# Side-chain edits in a minibinder against a DUF2288 protein

A tryptophan on a strand stood out in an otherwise largely helical site on the target, a DUF2288 domain-containing protein from Ectothiorhodospira. The structures and binding effects described here are plausible, but all were computed rather than measured.

Target sequence: MQQDPAALRAHLQGEMGVITWPELQTHFARGALLAVTDSLDLLDVAMALVRDDRDTVEDWLRSGTLRQPGIEHARDWETRRPRFQAVVVAPWVLVKESAH

Starting binder, 94 residues: SNKIDDEIVQYDGRAYIAYLLKAKYGKGSLEEAKKALDEILDQLDPNLPQVEFFRALIKSPEAAKEFLKEFLKAMSEEEIEEEVEEGLRILEER

Predicted complex (target, then binder):
Amino acid sequence: MQQDPAALRAHLQGEMGVITWPELQTHFARGALLAVTDSLDLLDVAMALVRDDRDTVEDWLRSGTLRQPGIEHARDWETRRPRFQAVVVAPWVLVKESAH
Amino acid sequence: SNKIDDEIVQYDGRAYIAYLLKAKYGKGSLEEAKKALDEILDQLDPNLPQVEFFRALIKSPEAAKEFLKEFLKAMSEEEIEEEVEEGLRILEER
Repeated sequence: MQQDPAALRAHLQGEMGVITWPELQTHFARGALLAVTDSLDLLDVAMALVRDDRDTVEDWLRSGTLRQPGIEHARDWETRRPRFQAVVVAPWVLVKESAH
Repeated sequence: SNKIDDEIVQYDGRAYIAYLLKAKYGKGSLEEAKKALDEILDQLDPNLPQVEFFRALIKSPEAAKEFLKEFLKAMSEEEIEEEVEEGLRILEER
């Protein structure tokens, strides 16, 4: 579980999936999305959330490298229709746009 | 975890709003629930979609559907109905 970081990371990587914006819309409407910018690794964020690393998560939110998307993000995603990597760390669905 | 949810005060999900409503509202009339919900929403970031959804739902189920249709165009009619029904359950609590 949380005792071995390498094992936790491998577990979270196995839980990762690829998802598209239409599949995310309900989670967005519920306020359950957390968006990870290009400067952060999706699994690093997932690890911090699982381990309840409040200071690190707060720093990321303050800097804007981790954020909860608003309506303007949804409009951009509706236009661009990017693909995302996603992993669930309840109650959040963490998403990061895939490079393609 | 619940602790990170509490410390990310500006990033409240719909479940968190339901929790606050239950704590503040208790059991009472629908009008009392709407008033309590309105007060909760005043304390949250108005740019969050779940805040706008509940503002619309207080007005009517139809207003909530209009919000979802306007901003989340790939949602099917079935998904829209499910979200509105869940919102009504949260508001009407039995």

In the starting model, the binder's N-terminal segment lay along target R54, V57 and W92, its L72 sat among target W21, Q25, F28 and A29, and its E83 paired with target R30. Each candidate was made by editing the current lead, initially this starting binder.

1. Variant L68N/E79S was predicted to lower affinity sharply. Binder L68 had grazed target A29, and binder E79 target T26, but the candidate could not be placed reliably. Asparagine suits helices poorly and may have unsettled helix 5, although the edits were not separated.

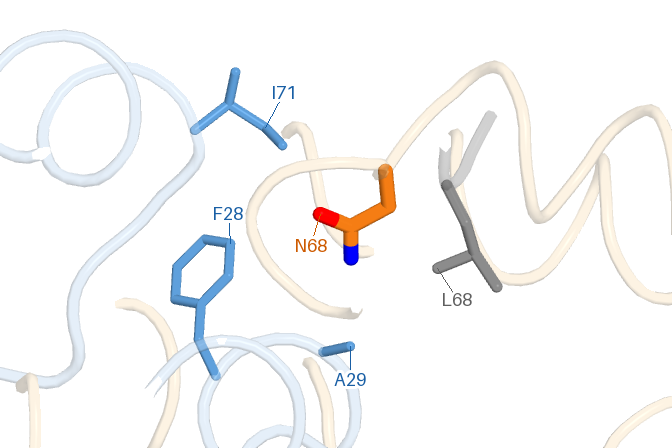
L68N laid onto the earlier pose near target F28, A29 and I71, with the old side chain gray, the new one orange and target residues blue. Here and below, any dashes link polar atoms that lie close in one sampled model; a bond that most other predictions lack is treated as absent in the text.

2. The I8Y/Q50E variant lost much of its predicted affinity. Binder I8 had rested against target L61, while Q50 had skimmed target A29, R30, G31 and Q68. No dependable complex emerged to distinguish the effect of added bulk from that of added charge.

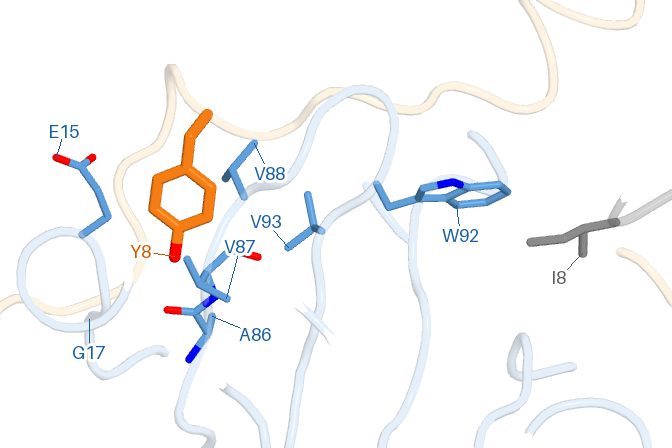
I8Y laid onto the earlier pose, with target residues including V87, V88 and W92.

3. With L72F/A74G in the binder, modelled affinity fell. L72 had nestled beside target W21 and F28, and A74 had met target P22 while its backbone hydrogen-bonded to target Q25. The new placement was uncertain, but a larger ring or a more flexible backbone could have disturbed this loop.

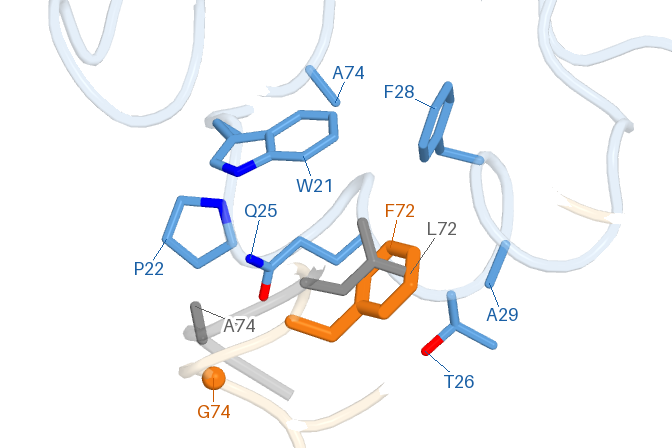
L72F/A74G with target W21, P22, Q25, F28 and A29.

4. Variant E7L was computed to be affinity-lowering. Binder E7 had formed a salt bridge with target R54, despite lying near the like-charged target E58. Although the candidate's position was unresolved, the result suggested that the charge pair was worth more than relief of that repulsion.

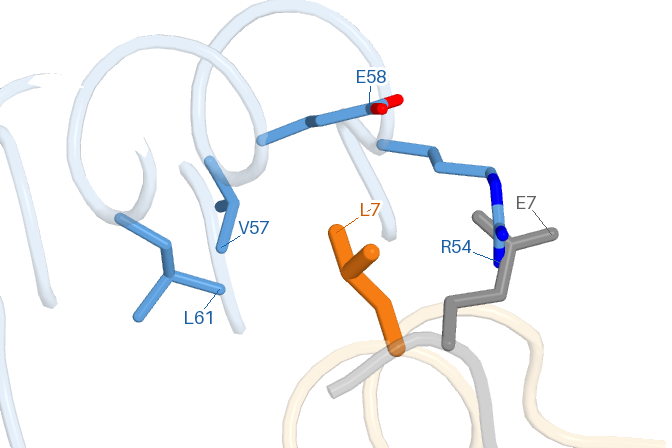
E7L with target R54, V57, E58 and L61.

5. The Q10A/L72F variant suffered a large loss of predicted affinity. Binder Q10 had made no lasting target contact, whereas L72 had been closely surrounded, and no trustworthy arrangement was found. A second loss involving L72F cast suspicion on the phenylalanine without isolating it.

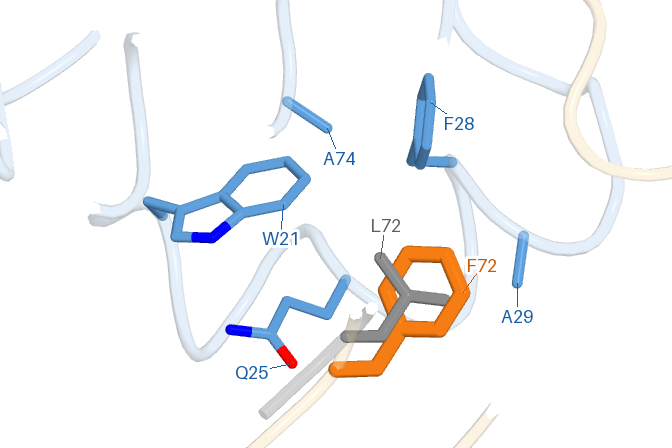
L72F among target W21, Q25, F28 and A29.

6. When S1K/A74L was introduced, expected affinity declined. Binder S1 had lacked a regular partner, while A74 had sat against target P22. Leucine may have been too large there, though the complex was too uncertain to show it.

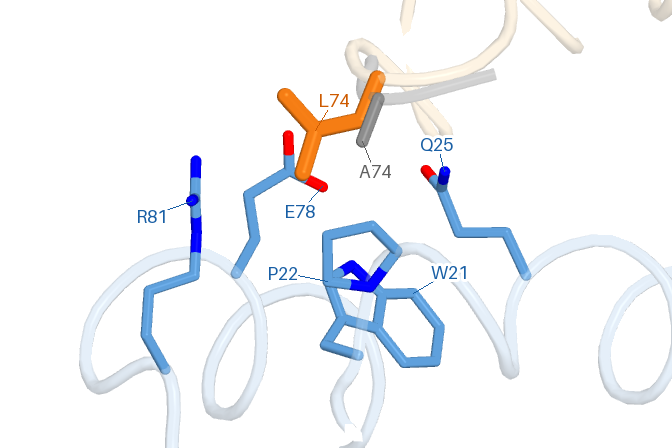
A74L with target W21, P22, Q25, E78 and R81.

7. Variant L48K/E83T was predicted to be strongly affinity-lowering. Binder L48 had brushed target Q68 and P69, and E83 had formed a salt bridge with target R30. Threonine could not supply that charge, but with paired edits and no reliable placement, the cause remained open.

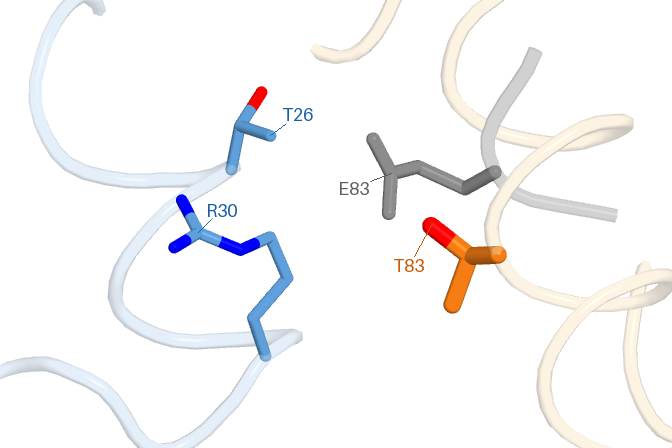
E83T with target T26 and R30.

8. The K3I/Q50A variant lost substantial computed affinity. Binder K3 had leaned on target R54, and Q50 had lain at the fringe of target R30 and its neighbours. Both edits removed polar groups, but no credible complex was available to explain the loss.

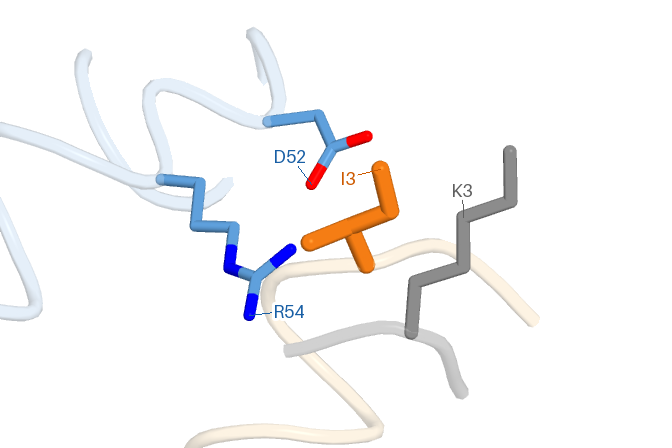
K3I with target D52 and R54.

9. With R14A/N47V, predicted affinity fell steeply. Binder R14 had lain against target R30, their backbones hydrogen-bonded, and N47 had lightly met target G70 and I71. The candidate had no well-defined placement. Lost arginine packing or a branched valine in the loop might have outweighed the removal of a like charge.

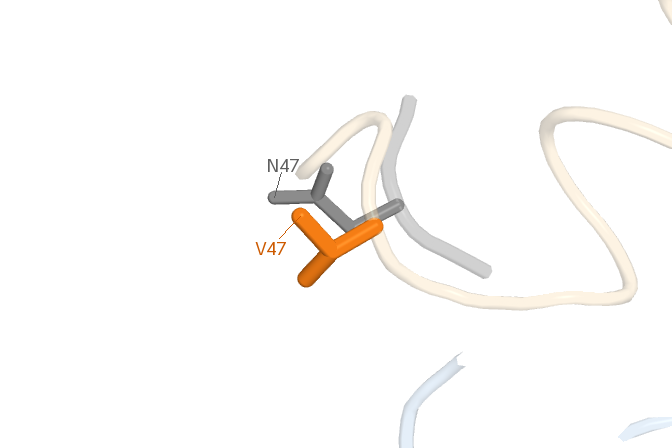
N47V, with no target residue near enough to be drawn.

10. Variant D12G/K73P was predicted to be affinity-enhancing and became the current lead. Both positions kept their faint contacts, 12 with target Q68 and 73 with target Q25 and E78. Elsewhere, binder M75 settled against target T26 and A29, and binder E79 gained a hydrogen bond to target T26. Glycine permits unusual turns and proline restricts the backbone, so either edit may have helped by shaping its loop.

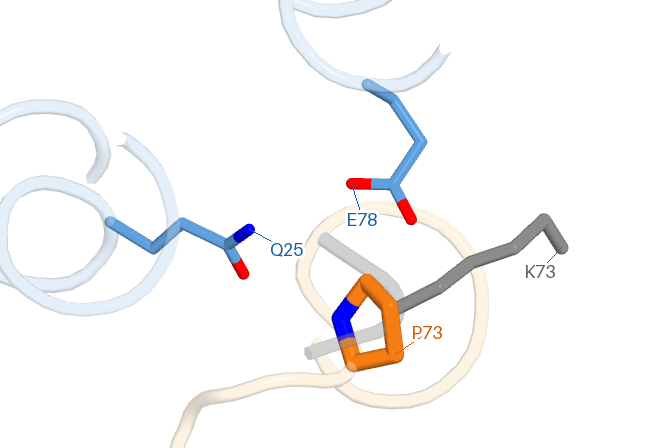
K73P with target Q25 and E78.

11. The E83R variant of this new lead lost much of its modelled affinity. The glutamate had paired with target R30, and with arginine in its place the binder could not be positioned reliably. This single edit supported the inference that R30 favored an opposite charge here.

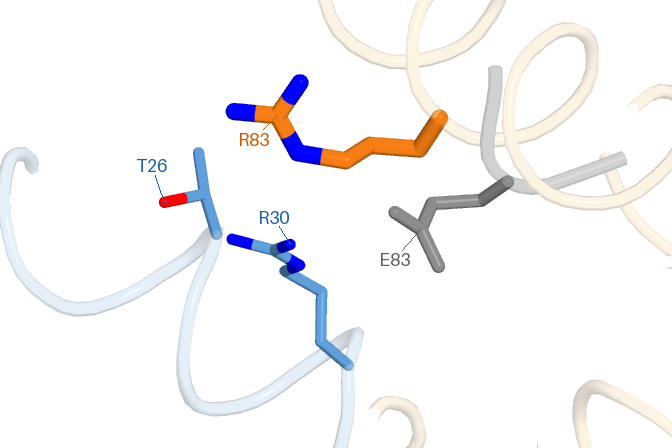
E83R with target T26 and R30.

12. When E7Y/R14E was put into the binder, computed affinity dropped. Y7 lay against target R54, E58 and L61 but lacked the former salt bridge to R54. E14 only grazed target R30, where arginine had fitted closely. An apparently complementary charge thus produced no new salt bridge, and either edit could have contributed to the loss.

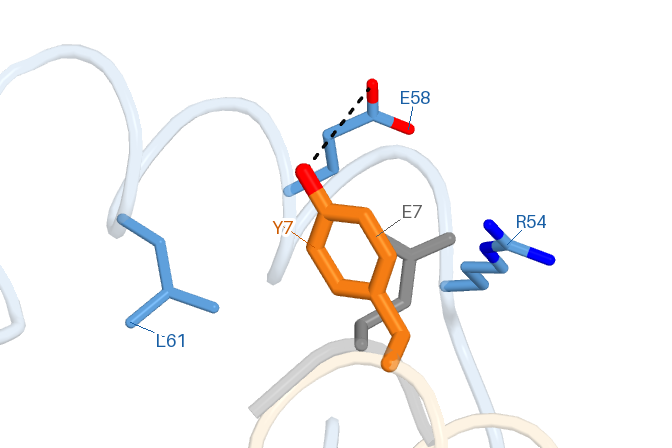
E7Y with target R54, E58 and L61.

13. Variant Y11S/L68V was predicted to be roughly affinity-preserving and was not carried forward. Position 11 traded contact with target L61 for a hydrogen bond to target Q68, while position 68 lost its light touch on target A29. Binder R14 regained its backbone bond to target R30, but binder E79 lost its bond to target T26. These and other exchanges may have cancelled out.

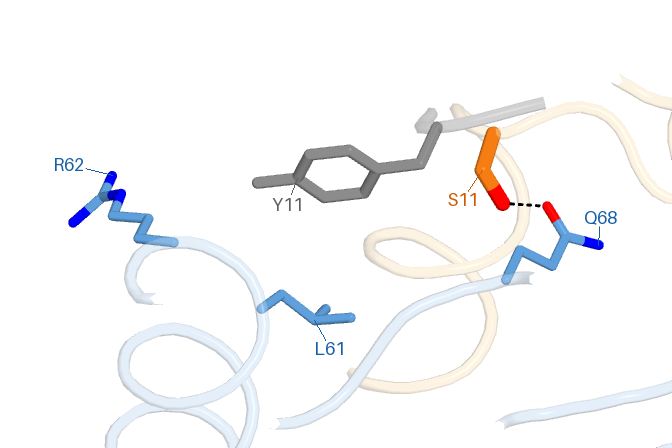
Y11S with target L61, R62 and Q68.

14. The D5S/V9L variant gained greatly in predicted affinity and became the current lead. S5 gave up the aspartate's contact with target P91 and hydrogen bond to target W92. Whereas V9 had made no consistent contact, L9 reached target V57 and W92, and its backbone hydrogen-bonded to the tryptophan. The binder shifted, losing I4 contacts while its G13 and R14 formed backbone bonds with target G31 and R30, respectively. The longer hydrophobic side chain plausibly anchored this arrangement, although neither edit was tested alone.

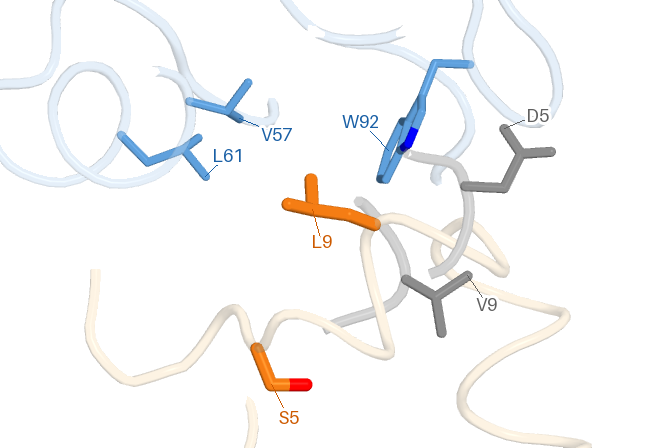
D5S/V9L with target V57, L61 and W92, the old binder laid onto the new pose.

15. With E79R in the binder, expected affinity fell sharply. A hydrogen bond to target T26 gave way to a positive charge near target R30. The binder moved, losing the bond from L9 to target W92 and the close fit of E83 against target R30. Charge repulsion was a likely cause.

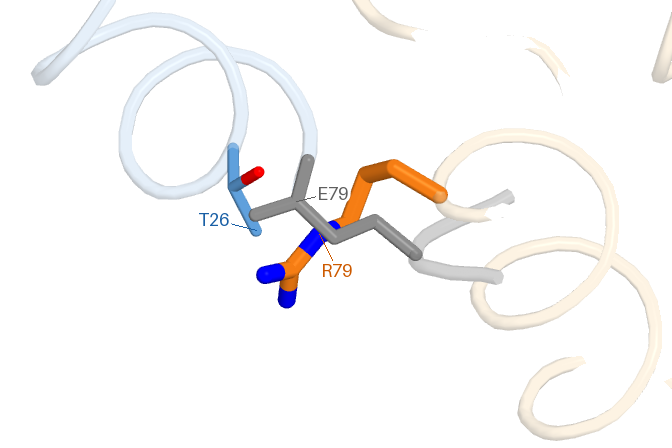
E79R with target T26.

16. Variant E52V was computed to enhance affinity and became the current lead. Binder E52 had pressed against target I71, whereas valine only brushed it, so the contacts did not explain the gain. Removing a charge beside a hydrophobic residue may have helped.

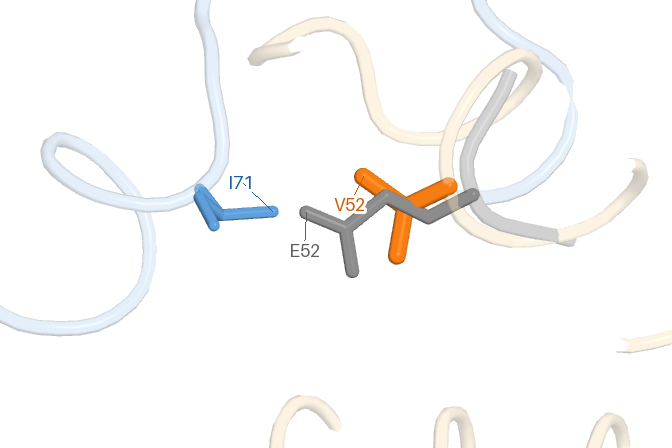
E52V with target I71.

17. The Q10F/L48K variant lost a great deal of predicted affinity. Position 10 lost its faint contact with target P91, and position 48 exchanged packing against target Q68 for a hydrogen bond to its backbone. Despite new contacts elsewhere, the bonds from binder L9 to target W92 and binder G13 to target G31 disappeared, perhaps accounting for the decline. As in candidate 7, L48K was not isolated.

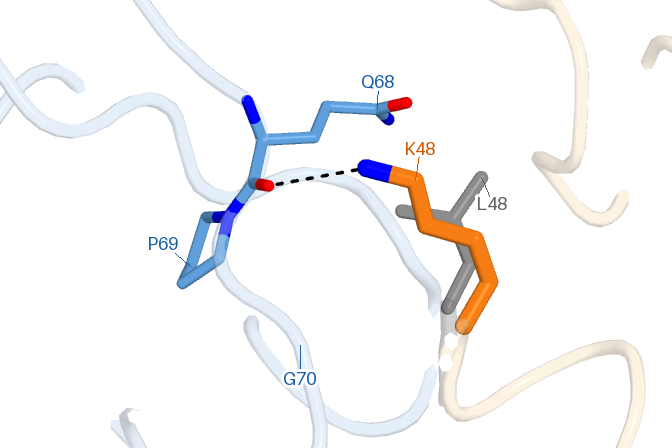
L48K with target Q68, P69 and G70.

Candidate 16 was the best design overall. It carried D5S/V9L/D12G/E52V/K73P, ranked far above the start in predicted binding and had a confidently modelled interface.

Final binder: SNKISDEILQYGGRAYIAYLLKAKYGKGSLEEAKKALDEILDQLDPNLPQVVFFRALIKSPEAAKEFLKEFLPAMSEEEIEEEVEEGLRILEER

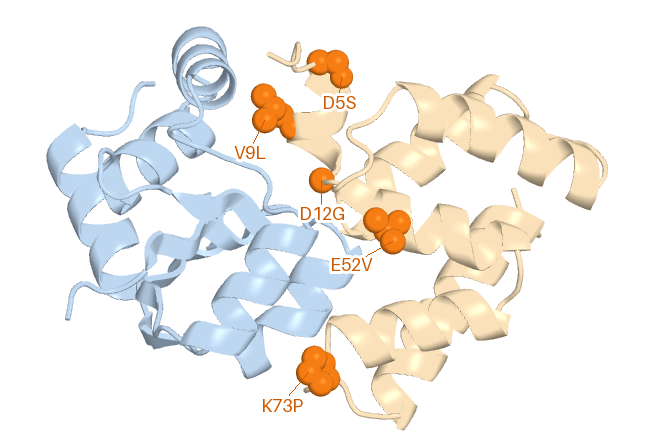
The final complex, with the target pale blue, the binder pale orange and side chains that differ from the start as orange spheres.

The predictions favored a binder with hydrophobic side chains at several separate sites: leucine at 9 beside target V57, proline at 49 against target F28, phenylalanines at 67 and 71 on target I71, and leucine at 72 among target W21, Q25, F28 and A29. They also favored valine over glutamate at 52 and, as pairs, glycine at 12 with proline at 73 and serine at 5 with leucine at 9. Backbone hydrogen bonds joined binder positions 9, 13, 14, 47 and 74 to target W92, G31, R30, I71 and Q25, respectively. Acidic side chains met the target's arginines, with binder D6 finally pairing with R54 and binder E83 with R30.

The predictions argued most clearly against arginine at binder positions 79 and 83, near target R30, and against leucine at 7 in the starting design. Phenylalanine at 72, lysine at 48 and replacements for R14 or the small A74 also appeared unfavorable, although that evidence came only from paired edits.